# Designing a minibinder against a YdhG-like protein

The target is a YdhG-like domain-containing protein from Chloroflexota.

Target sequence: MRESHFLASAEVDRYLAFAPGPLKEIALELRNMVASVCPEATERILWGGLSYHNSRHGGPVKGAICQIELRRDHVRLSFIHGVRLMDRTSLLGGDRLSKRFLVLKSIEAAPWGEIRQLIEEAARLDPSTLTPLFHGKG

Starting binder, 69 residues: MEEIDLSNLSEEERLLLLAEIADERLRYFQEQESTASGPARRILRAAASAVRGFFDAIEDYYIQLEAQQ

The site surrounds the target's Trp47 and Gly48 loop. Nearby lie hydrophobic residues, including Phe18, Val61, Ile80 and Leu97, and basic ones, including Arg44, Arg71, Arg96 and Lys99. The binder faces them with two helices.

All structures and binding outcomes here come from a predictive model, not from measurement. Each step edits the best design so far. Edited residues always belong to the binder, and the partners they touch belong to the target.

## The Trp47 loop and its basic rim

Step 1 combines Leu26Val, Arg27Gln and Glu59Val. Leu26 grazes target Gly48, and Arg27 hydrogen-bonds to the Arg14 backbone. Glu59 lies against Trp47 and Ile80, hydrogen-bonds to Gln67 and forms a salt bridge with Lys99. Predicted binding is reduced, and the model cannot place the binder reliably. Valine cannot make the polar contacts of position 59, which may contribute. The starting design stays.

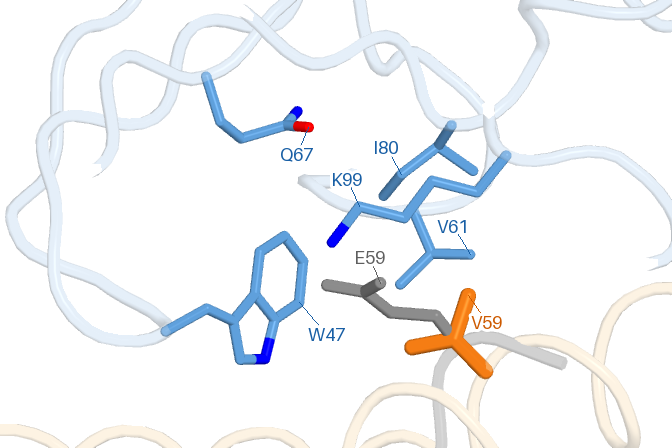
Glu59Val near target Trp47, Gln67 and Lys99, with the old side chain gray, the new one orange and target residues blue. Dashes in these pictures mark polar contacts in a single prediction; the text goes by what most predictions agree on, which may be fewer bonds.

Step 2 pairs Glu59Gln, at that same position, with Gln64Ile, where the glutamine rests on target Leu97. This design is expected to be a much stronger binder, and both edits are kept. Gln59 still lies against Trp47 and Ile80 and hydrogen-bonds to Lys99, while Ile64 touches Leu97 and Phe134. A neutral amide may be easier to bury than a carboxylate, and isoleucine suits nonpolar neighbors, but their contributions cannot be separated.

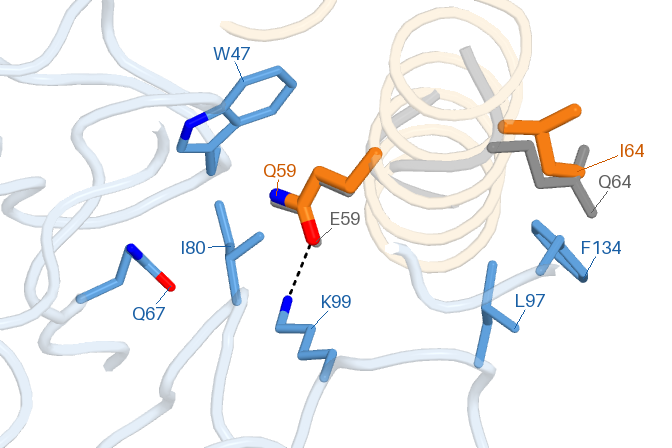
Glu59Gln and Gln64Ile with target Trp47, Ile80, Leu97, Lys99 and Phe134.

Step 3 makes Asp60Gln and Glu66Asp. Asp60 forms a salt bridge with target Arg96, and Glu66 leans on Lys62. The pair underperforms in silico and is dropped. The binder sits differently: Gln60 has no lasting partner, while Asp66 pairs with Arg71 and Lys99, close to the like-charged Glu69. The old contacts may have helped hold the earlier orientation.

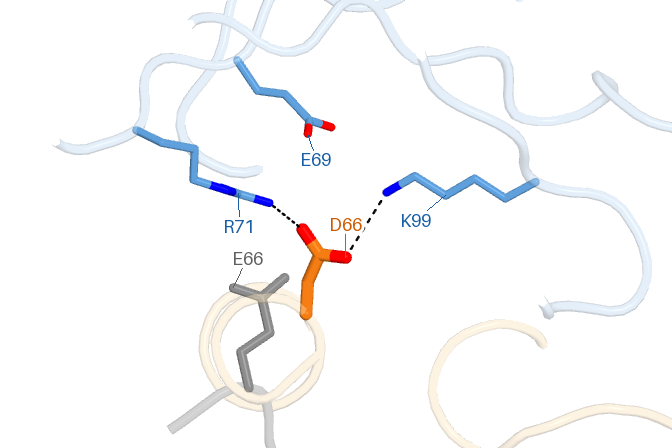
Glu66Asp near target Glu69, Arg71 and Lys99, with the old binder superimposed on the new pose.

Step 4 brings Ala19Phe, Gln30His and Glu31Met. Ala19 sits against target Trp47, Gln30 brushes Leu70, and Glu31 contacts Phe18. Together the edits are predicted to be deleterious, and none is kept. His30 and Met31 retain similar contacts, but Phe19 only grazes Trp47, and binder Leu16 loses that ring. A bulky residue at 19 may spoil a close fit.

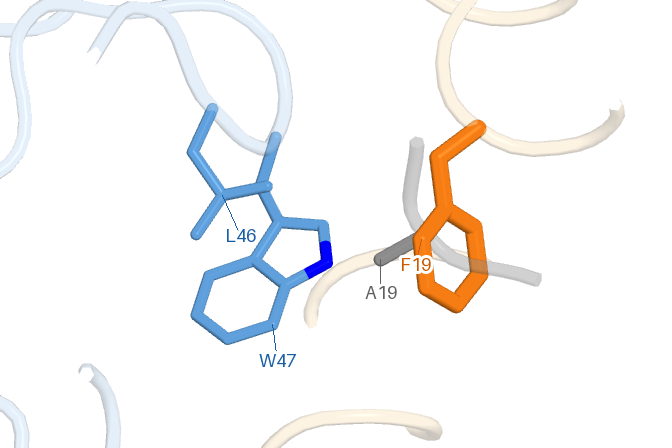
Ala19Phe beside target Leu46 and Trp47.

Step 5 makes Arg52Gln, Phe55Leu and Asp60Glu. Arg52 hydrogen-bonds to the target backbone at Gly48 and Leu70 and pairs with Glu69, while lying against the positive Arg71. Phe55 covers Trp47 and Gly48, and Asp60 pairs with Arg96. Predicted binding is improved, and all three edits carry forward.

Gln52 hydrogen-bonds to the Trp47 backbone and still touches Arg71. Leu55 stays on Trp47, and Glu60 lies along Arg96 and bonds to the Leu97 backbone. Binder Asp56 also switches its salt bridge from Lys99 to Arg71. Less repulsion near Arg71 is one plausible reason, though no edit is isolated.

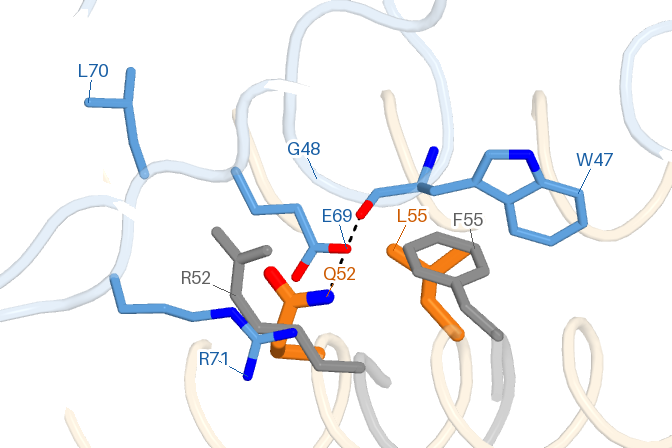
Arg52Gln and Phe55Leu with target Trp47, Gly48, Glu69 and Arg71.

## The backbone around Gly48 and the Ile80 patch

Step 6 is Asp23Phe alone. The aspartate touches target Leu46 and Trp47 and hydrogen-bonds to the backbone of Trp47 and Gly48. By the model, the variant is less likely to bind, so Asp23 stays. Phe23 reaches Tyr15, Ile45 and Gly48, while binder Glu20 loses its salt bridge to Arg44. The ring's contacts apparently do not repay the lost polar ones.

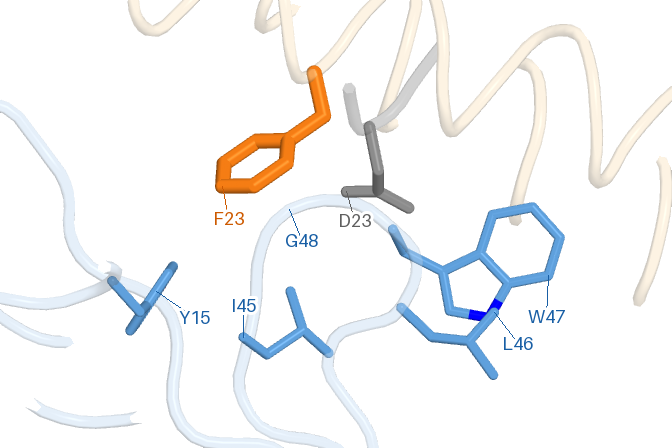
Asp23Phe among target Tyr15, Ile45, Trp47 and Gly48.

Step 7 joins Asp23Phe to Leu16Val and Glu20Trp. Leu16 rests on target Leu46 and Pro60, and Glu20 pairs with Arg44. The result is expected to be a weaker binder and is set aside. Val16 shifts to Trp47, Trp20 finds no stable partner, and Phe23 sits as in step 6. Losing polar anchors is again a likely cause.

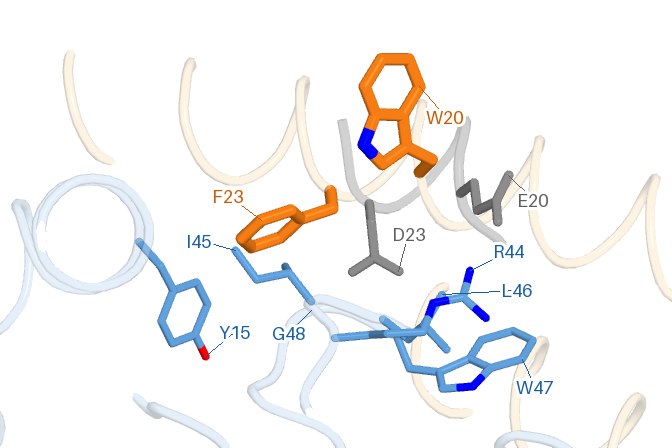
Asp23Phe and Glu20Trp with target Tyr15, Arg44, Ile45 and Trp47.

Step 8 tries Asp56Glu and Ile63Val. Asp56 pairs with target Arg71 near Glu69, and Ile63 presses on Ile80. Predicted binding is reduced, and neither edit is kept. Glu56 preserves the salt bridge, but Val63 only skims Ile80 and its neighbors, and binder Gln52 and Gln59 lose hydrogen bonds to Trp47 and Gln67, respectively. Valine may be too short for this patch.

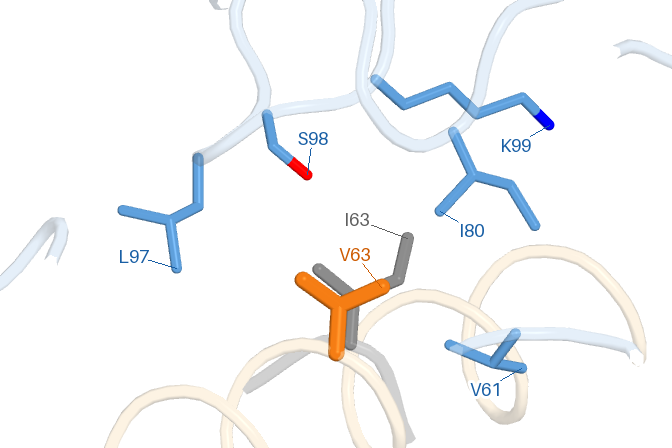
Ile63Val facing target Val61, Ile80, Leu97 and Ser98.

## Around Tyr15, Leu70 and Val61

Step 9 is Gln30Arg, at a position with no persistent target contact in the best design so far. The edit is predicted to be beneficial and is kept. Arg30 lies against Phe18 and Gly48 and hydrogen-bonds to Tyr15 and the backbone of Gly48 and Leu70, although binder Glu31 leaves Phe18. Arginine's length and hydrogen-bond donors probably let it engage groups that glutamine cannot.

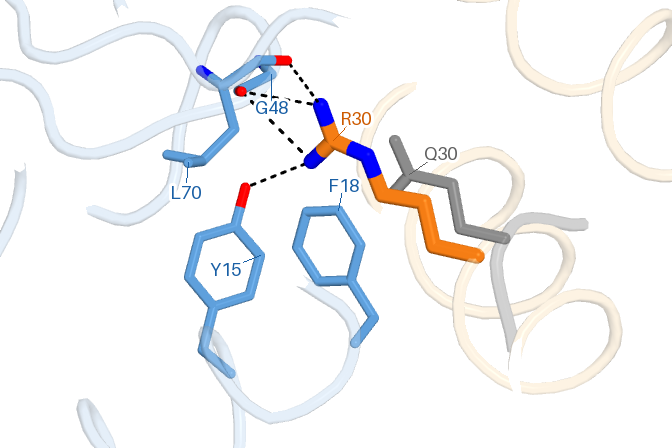
Gln30Arg with target Tyr15, Phe18, Gly48 and Leu70.

Step 10 makes Ser34Glu, Tyr62Arg and Gln68Glu, replacing residues that touch target Phe18, Val61 and Phe134, respectively. The model finds this variant far less likely to bind, and it is discarded. No dependable complex emerges. Each edit puts a charge beside a hydrophobic partner, so any of them could contribute.

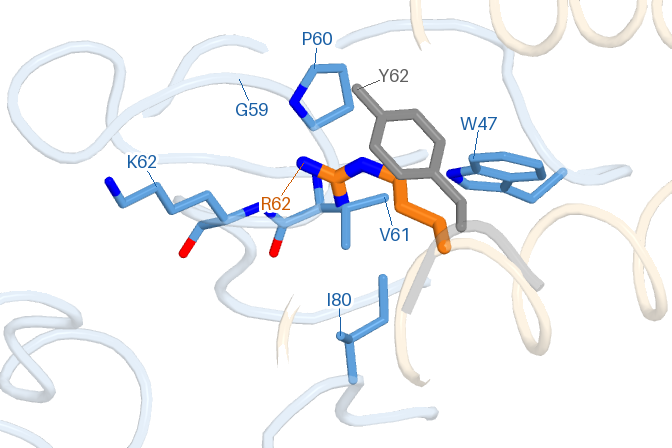
Tyr62Arg near target Trp47, Val61 and Lys62, with the variant superimposed on the earlier pose.

Step 11 combines Leu26Tyr and Tyr62Ile. Leu26 lightly contacts target Gly48, and Tyr62 rests on Val61. The variant underperforms in silico and is dropped. Ile62 keeps Val61, while Tyr26 meets Gly48 and bonds to the Leu70 backbone. Binder Arg30 loses its hydrogen bond to Tyr15, suggesting that the new tyrosine competes with it for space.

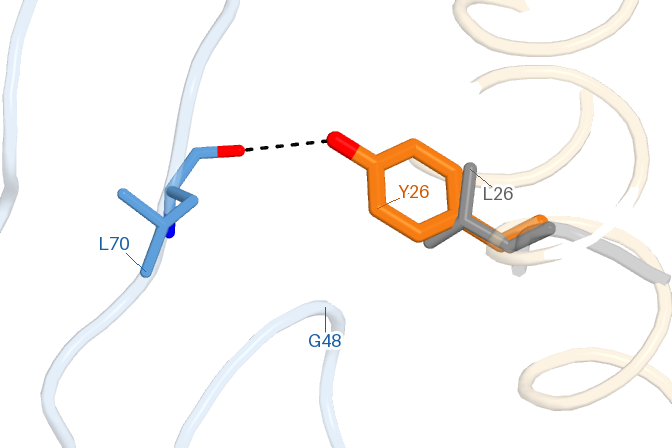
Leu26Tyr beside target Gly48 and Leu70.

## The center of the site and its edges

Step 12 is Gln52Val. The glutamine hydrogen-bonds to the target's Trp47 backbone and touches Arg71. Predicted binding is essentially unchanged, and Gln52 stays. Valine keeps the Arg71 contact without the hydrogen bond, so that bond seems dispensable.

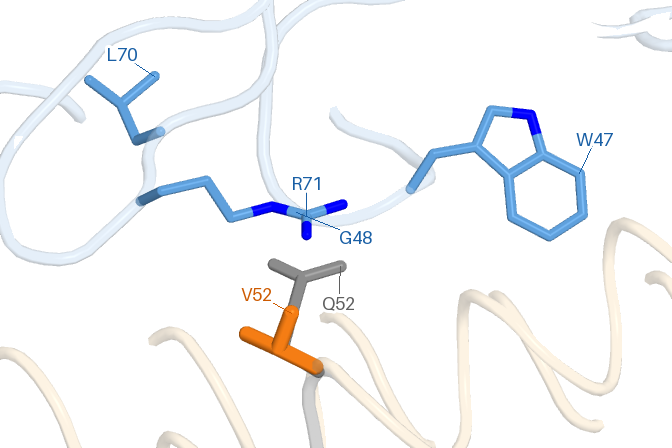
Gln52Val with target Trp47, Gly48, Leu70 and Arg71.

Step 13, Leu55Tyr, replaces a leucine lying against target Trp47. It is predicted to be strongly deleterious and is rejected. The model settles on no reliable arrangement. Phenylalanine fitted here in earlier designs, so tyrosine's hydroxyl may be the difficulty, or the edited interface may no longer accommodate a ring.

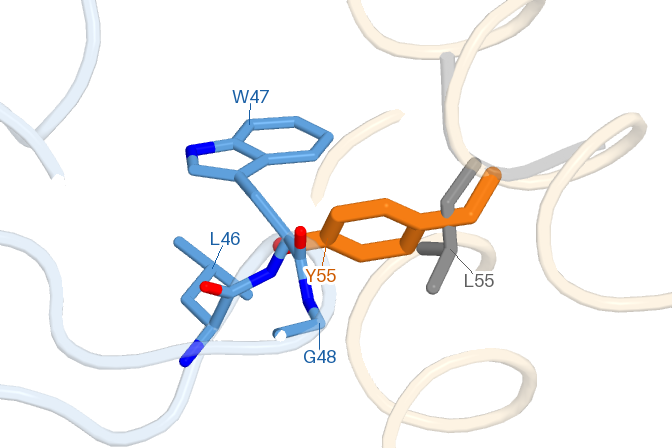
Leu55Tyr near target Leu46, Trp47 and Gly48, with the variant overlaid on the earlier pose.

Step 14 makes Ala19Tyr, Arg30Gln and Ile63Val. Ala19 touches target Trp47, Arg30 spans Tyr15, Phe18, Gly48 and Leu70, and Ile63 meets Ile80. Predicted binding is greatly reduced, and the edits are discarded. There is no trustworthy structure to inspect. Undoing step 9 probably hurts, and the other edits echo steps 4 and 8, but their shares are unknown.

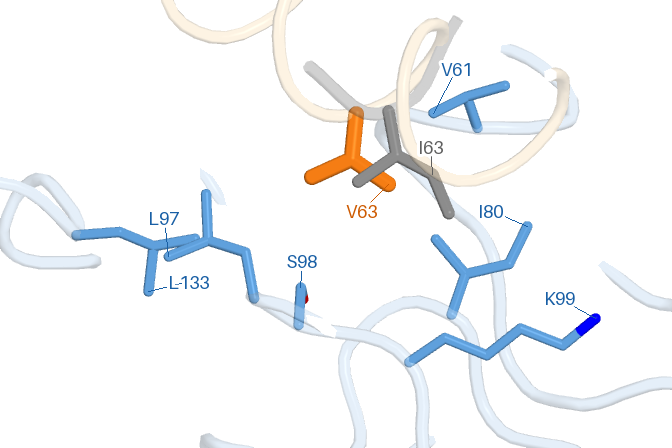
Ile63Val with target Val61, Ile80, Leu97 and Leu133.

Step 15 pairs Leu9Lys with Arg27Ala. Leu9 sits in a loop with no regular target partner, while Arg27 leans on Tyr15. The pair is predicted to be neutral and is not adopted. Lys9 also lacks a partner, and Ala27 only brushes Tyr15, so the arginine's contact appears to add little.

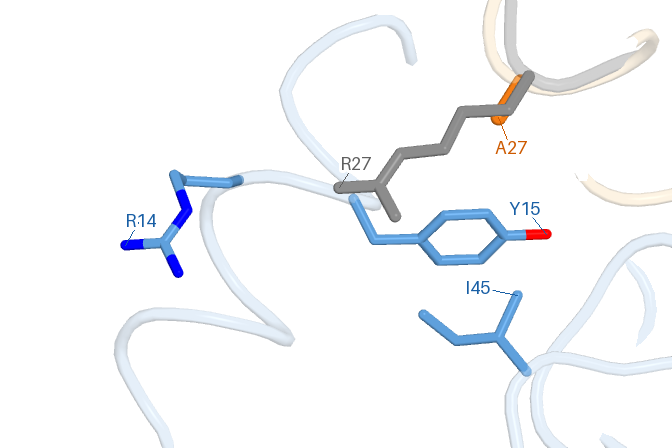
Arg27Ala near target Arg14, Tyr15 and Ile45.

Step 16 makes Asp56Asn and Tyr62His, where Asp56 pairs with target Arg71 and Tyr62 covers Val61. The variant is expected to be a much weaker binder and is dropped. Its placement is too uncertain to read contacts from. Losing the salt bridge, putting a more polar ring by Val61, or both could be responsible.

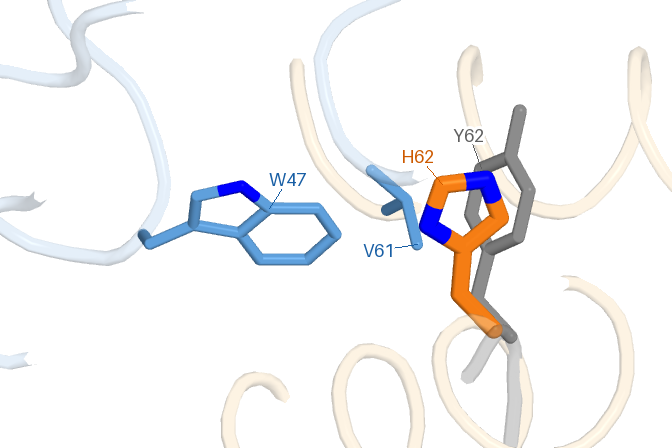
Tyr62His beside target Trp47 and Val61, with the variant overlaid on the earlier pose.

Step 17 is Ile64Val. In the best design so far, Ile64 only grazes target Leu97 and Phe134. Predicted binding is about the same, and Ile64 stays. Valine makes the same light contacts, suggesting that one methyl group matters little here.

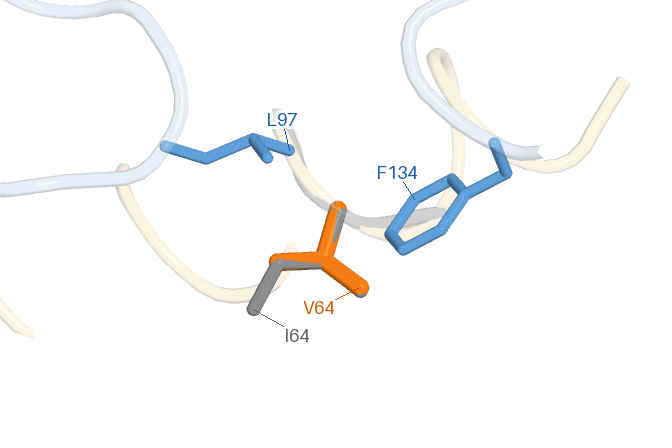
Ile64Val with target Leu97 and Phe134.

## The whole interface

The best design overall comes from step 9 and carries Gln30Arg, Arg52Gln, Phe55Leu, Glu59Gln, Asp60Glu and Gln64Ile. It far outperforms the start in silico, and its interface is predicted with confidence.

Final sequence: MEEIDLSNLSEEERLLLLAEIADERLRYFREQESTASGPARRILRAAASAVQGFLDAIQEYYIILEAQQ

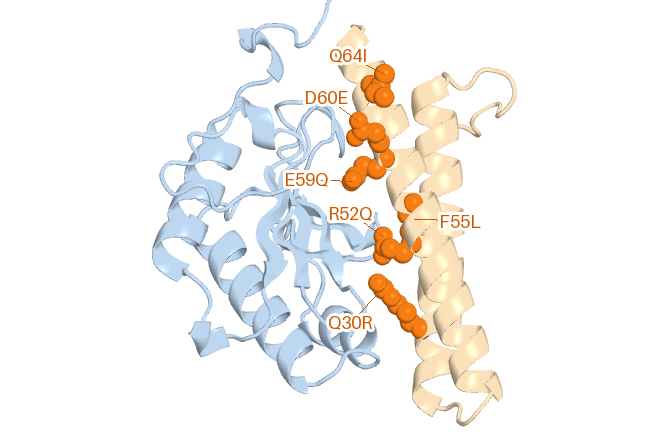
The final complex, with the target pale blue, the binder pale orange and side chains that differ from the start as orange spheres.

The predictions favor a snug nonpolar surround for target Trp47, built from binder Ala19, Leu55 and Ile58, with Tyr62 and Ile63 covering target Val61 and Ile80. They also favor polar side chains that reach the target backbone, and single edits give the clearest support to binder Asp23 and Arg30. Combined edits suggest a neutral amide at binder position 59, an uncharged residue at 52, and acids at 20, 56 and 60 facing target Arg44, Arg71 and Arg96. Binder positions 27, 52 and 64 tolerate the smaller residues tried.

The predictions argue against phenylalanine at 23 and tyrosine at 55. With less certainty, they also disfavor large rings at 19, 20 or 26, valine at 59 or 63, and new charges at 34, 62 and 68, which face hydrophobic parts of the target.